The target is a DNA-packaging protein from Bacillota.

Target sequence: MDQLLQKIKTSLRIKHDKLDDELLATIEAALIDLKLGGIHKLDVDDALIYRAIQLYCKASYGMAGEASDKYQASYDMLKVSLALAGDYNGYT

Starting antibody Fv, numbered sequentially along each chain: VH: EVQLVQSGAEVKKPGESLKISCKGSGYNFKNYHIGWVRQMPGKGLEWMGIINPFNSGTRYSPSFQGQVTISADKSITTAYLQWSSLKASDTAMYYCARVHGPATMDLAYWGQGTLVTVSS VL: DIVMTQTPLSSPVTLGQPASISCRSSQSLVDYNGNNLLSWLQQRPGQPPRLLIYKASNRASGVPDRFSGSGAGTDFTLKISRVEAEDVGVYYCMQSDLVPLTFGGGTKVEIK

All structures and binding outcomes here are computational estimates, and none has been measured.

## Mutant 1: light-chain Y32F

Light-chain Y32, in CDR-L1, rests against target loop residues L42 and D43, and Y32F removes its hydroxyl. The mutant is predicted to bind comparably to the baseline, the best design so far, which changes only when a mutant improves on it. F32 merely grazes target H40, while heavy-chain N31 gains a hydrogen bond to target T26 that may offset the lost packing.

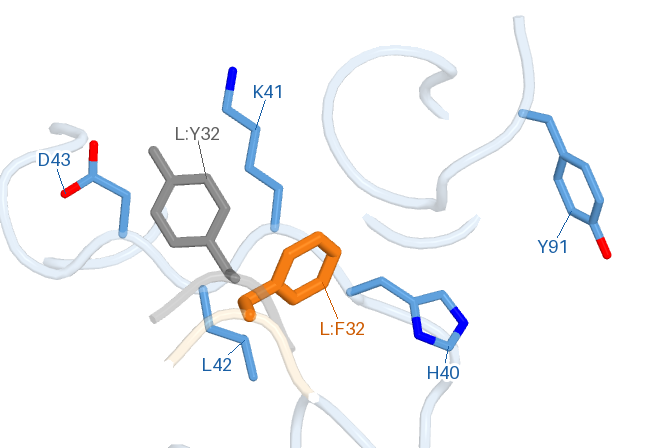
Light-chain Y32F, with the old side chain in gray, the new one in orange, and target H40, K41, L42, D43 and Y91 in blue. Dashes in these pictures mark polar contacts in a single prediction; the discussion ignores those that don't recur across predictions.

## Mutant 2: light-chain V99I

Light-chain V99I enlarges a CDR-L3 residue that just reaches target L36. The swap leaves the predicted stability of the complex about unchanged. I99 packs against L36, but heavy-chain H33 loses its packing with target I32, suggesting that one contact is traded for another.

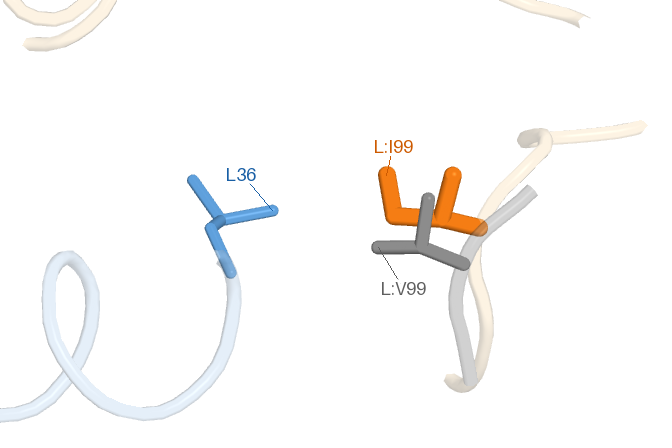
Light-chain V99I beside target L36.

## Mutant 3: heavy-chain N28W

Heavy-chain N28, in CDR-H1, lies against target E22 and hydrogen-bonds to it. With N28W in place, the binder is predicted to underperform the baseline. Its pose is uncertain, but a bulky indole probably cannot reproduce the small amide's fit to this acidic helix residue.

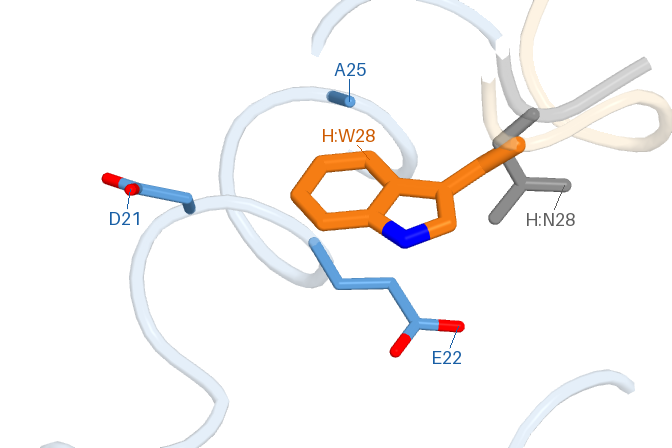
Heavy-chain N28W with target D21, E22 and A25.

## Mutant 4: heavy-chain N52T

Heavy-chain N52, in CDR-H2, hydrogen-bonds to target D33 and Y56. The binder with N52T is a weaker predicted hit than the baseline. No reliable pose emerges, though the shorter, branched threonine may be unable to bridge these partners.

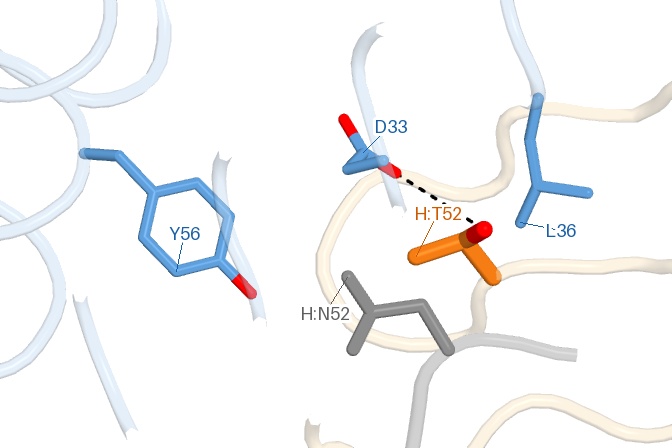
Heavy-chain N52T with target D33, L36 and Y56.

## Mutant 5: light-chain L37I

Light-chain L37I moves the branch point of a CDR-L1 side chain that only brushes target K35. Predicted stability stays about the same, and leucine is retained. The new residue cannot be placed with confidence, but its tolerance fits a marginal role at the interface.

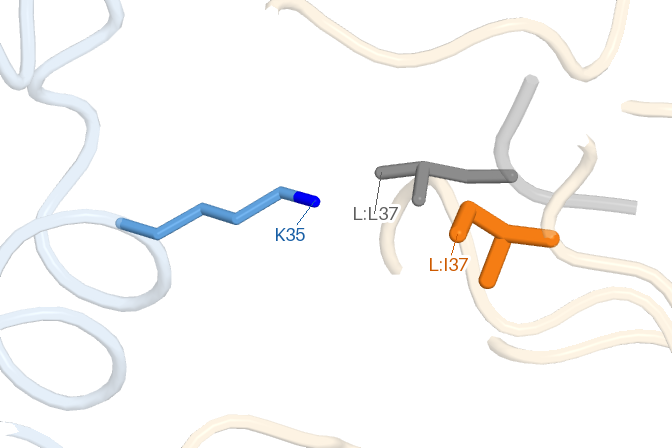
Light-chain L37I beside target K35.

## Mutant 6: heavy-chain H33I

Heavy-chain H33, in CDR-H1, sits against target I32 and L36. With H33I in place, the binder is expected to fall short of the baseline. The new contacts are unresolved. Although these target residues are aliphatic, hydrophobicity alone seems insufficient, and histidine's flat ring may fit them better.

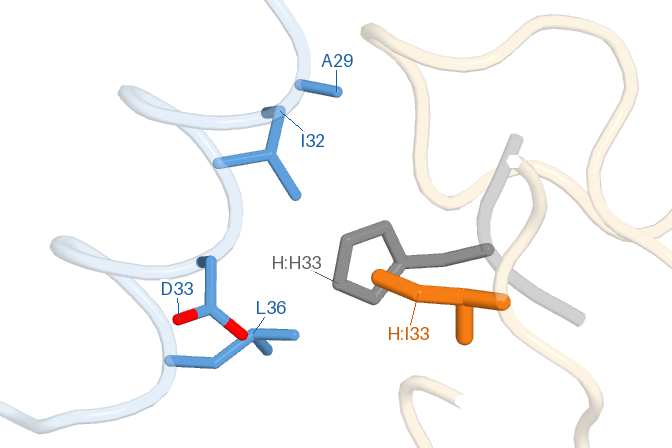
Heavy-chain H33I with target A29, I32, D33 and L36.

## Mutant 7: heavy-chain M105L

Heavy-chain M105, in CDR-H3, lies across target I32, K35 and L36. The M105L mutant is predicted to bind more weakly than the baseline. Its geometry is uncertain, but branched leucine plausibly lacks the reach and flexibility that let methionine follow this helix surface.

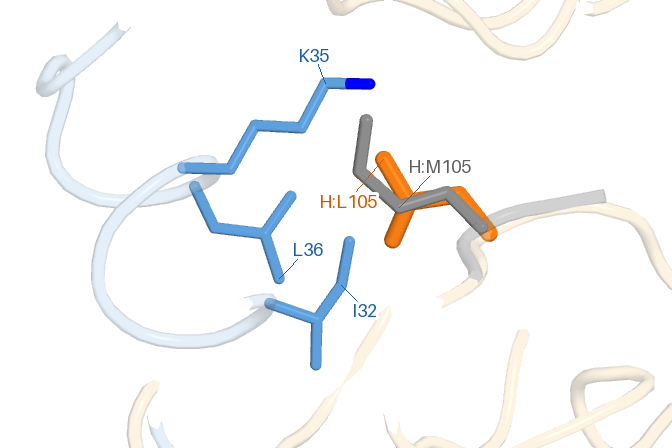
Heavy-chain M105L with target I32, K35 and L36.

## Mutant 8: heavy-chain N31S

Heavy-chain N31S shortens a CDR-H1 residue that hydrogen-bonds to target E22 and contacts target A25. The swap is predicted to destabilize the complex. There is no dependable pose to inspect, but serine may be too short to keep these interactions.

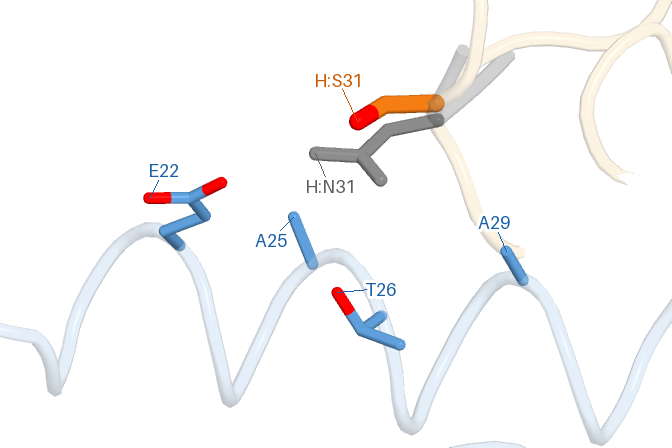
Heavy-chain N31S with target E22, A25, T26 and A29.

## Mutant 9: heavy-chain G57Y

Heavy-chain G57, in CDR-H2, has no consistent contact with the target. With G57Y in place, the binder is predicted to outbind the baseline, and the swap is carried forward. Y57 hydrogen-bonds to the backbone of target L36 and packs against target L36, G37 and K79. The gain likely comes from a ring that covers unused surface while also supplying a polar contact.

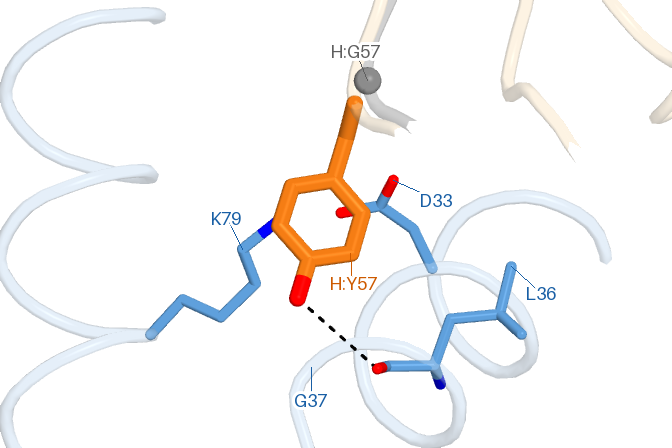
Heavy-chain G57Y with target D33, L36, G37 and K79.

## Mutant 10: heavy-chain H33K

Heavy-chain H33K puts a flexible, charged side chain where histidine meets target I32 and L36. This binder is a far weaker predicted hit than the baseline. Its contacts cannot be assigned, although burying a charge against nonpolar residues would be costly. Together with H33I, the result suggests a preference for histidine's compact ring.

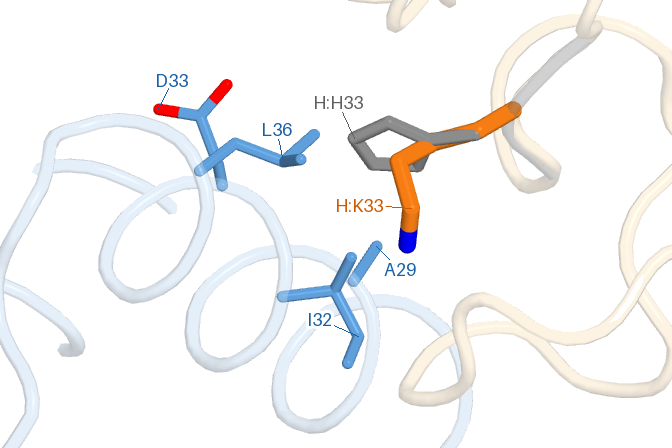
Heavy-chain H33K, laid onto the earlier design's pose, with target A29, I32, D33 and L36.

## Mutant 11: light-chain D97S

Light-chain D97, in CDR-L3, forms a salt bridge with target K35 and also hydrogen-bonds to it through its own backbone. D97S is predicted to stabilize the complex greatly and joins heavy-chain G57Y in the baseline.

The salt bridge disappears, but S97 keeps the backbone bond, and the backbone of light-chain S96 now bonds to K35 too. Light-chain Y32 gains packing with target K41, and heavy-chain K30 gains a hydrogen bond to the backbone of target S60. The small, neutral serine may let the loop settle around the lysine, improving the fit across the interface.

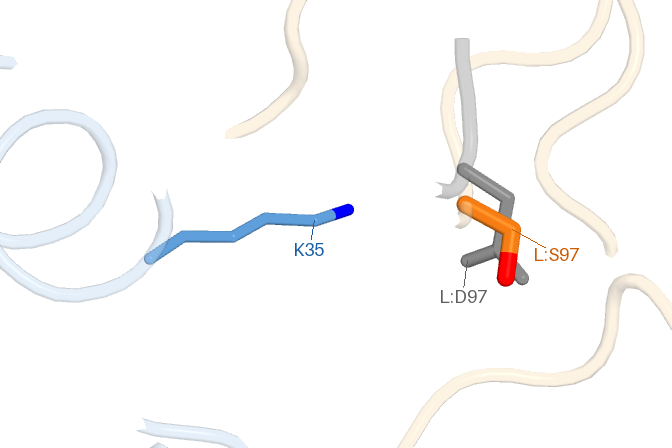
Light-chain D97S beside target K35.

## Mutant 12: light-chain Y32F

Light-chain Y32F recurs on the current baseline, where the tyrosine rests against target K41 and D43. With this swap in place, the binder is predicted to underperform the baseline by a wide margin. No trustworthy pose shows why. Because the same swap is about neutral in the starting design, the hydroxyl may matter only once the ring sits in its altered position along this charged loop.

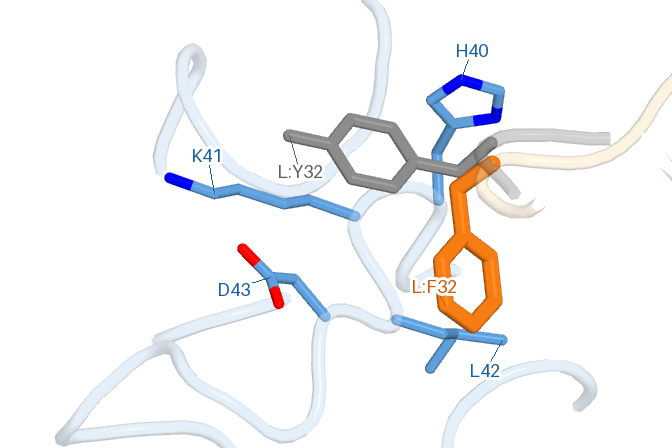
Light-chain Y32F, laid onto the earlier design's pose, with target H40, K41, L42 and D43.

## Mutant 13: heavy-chain P102S

Heavy-chain P102, in CDR-H3, makes only glancing contact with target E28 in the current baseline. The binder with P102S is a far stronger predicted hit and becomes the new baseline. S102 touches E28 just as lightly, so direct contacts do not explain the gain. One possibility is that removing proline's backbone constraint lets the loop adopt a better shape.

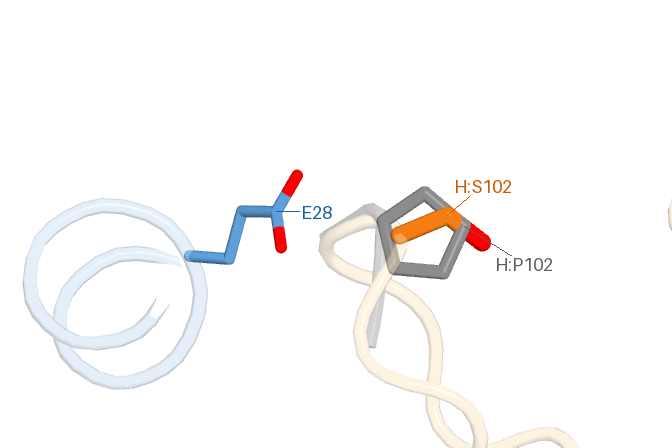
Heavy-chain P102S beside target E28.

## Mutant 14: heavy-chain T104I

Heavy-chain T104I adds hydrophobic bulk to a CDR-H3 residue that skims target I32. The swap leaves computed stability essentially unchanged and is not kept. I104 still only skims I32, so the added bulk probably finds little to cover. A new hydrogen bond from the backbone of heavy-chain S102 to target E28 brings no evident benefit.

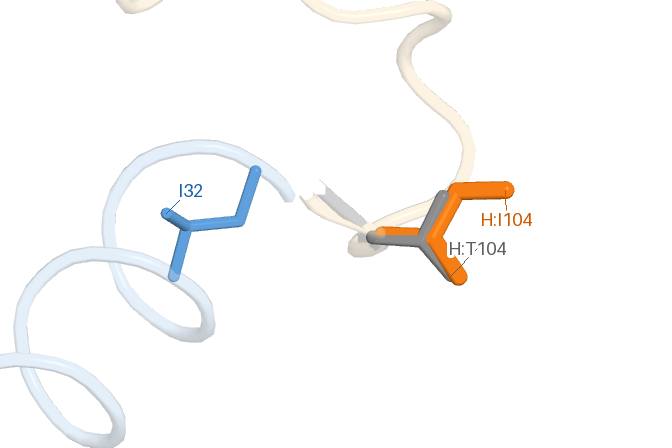
Heavy-chain T104I beside target I32.

## Mutant 15: heavy-chain S102R

Heavy-chain S102R replaces the serine that lightly touches target E28 with a long, positive side chain. With it in place, the binder is predicted to roughly match the baseline, so serine stays. R102 forms a salt bridge with target D21, hydrogen-bonds to its backbone and lies against target L24. Heavy-chain V99 gains packing with target I32, and the backbone of heavy-chain T104 bonds to E28.

However, heavy-chain N31, Y57 and A103 lose packing with target A25, G37 and E28, respectively, which may cancel those gains. The similar results for serine and arginine suggest that removing proline matters more than which of them replaces it.

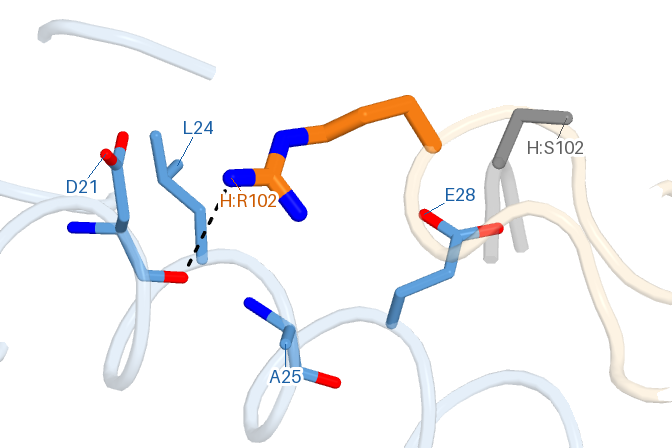
Heavy-chain S102R with target D21, L24, A25 and E28.

## Final design and target preferences

The best design carries heavy-chain G57Y/P102S and light-chain D97S. It is predicted to bind far better than the start, and its interface is modelled with confidence.

Final sequence: VH: EVQLVQSGAEVKKPGESLKISCKGSGYNFKNYHIGWVRQMPGKGLEWMGIINPFNSYTRYSPSFQGQVTISADKSITTAYLQWSSLKASDTAMYYCARVHGSATMDLAYWGQGTLVTVSS VL: DIVMTQTPLSSPVTLGQPASISCRSSQSLVDYNGNNLLSWLQQRPGQPPRLLIYKASNRASGVPDRFSGSGAGTDFTLKISRVEAEDVGVYYCMQSSLVPLTFGGGTKVEIK

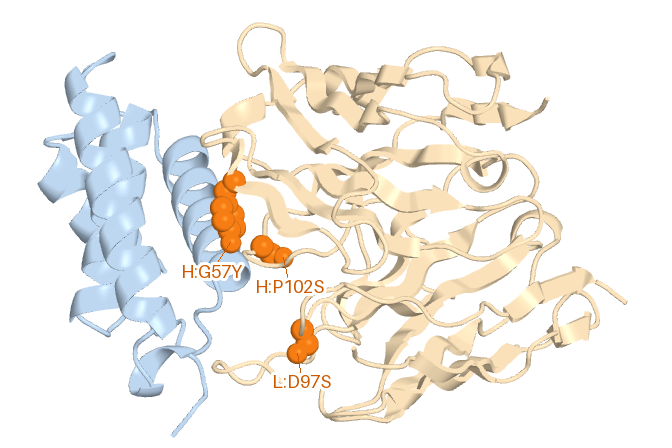
The whole final complex, with the target in pale blue, the binder in pale orange and the side chains that differ from the start as orange spheres.

The predictions favor close shape matching over the target's helical I32, K35 and L36 patch, with histidine at heavy-chain 33, flexible methionine at heavy-chain 105 and tyrosine at heavy-chain 57. Nearby, they favor asparagines at heavy-chain 28, 31 and 52, which between them hydrogen-bond to target E22, T26, D33 and Y56. Heavy-chain K30, I50, F54 and R59 also contact the target, but no mutant tests them.

Target K35 is better served by neutral serine at light-chain 97 and backbone hydrogen bonds than by an aspartate salt bridge. In the improved interface, the target loop around K41 and D43 favors tyrosine at light-chain 32. Heavy-chain 102 accepts serine or arginine in place of proline.

The predictions argue against tryptophan or shorter hydroxyl side chains at the asparagine sites where each is tried, isoleucine or lysine at heavy-chain 33, leucine at heavy-chain 105, and phenylalanine at light-chain 32 in the improved interface. Isoleucine at the lightly contacting light-chain 37 and 99 or heavy-chain 104 offers no predicted advantage.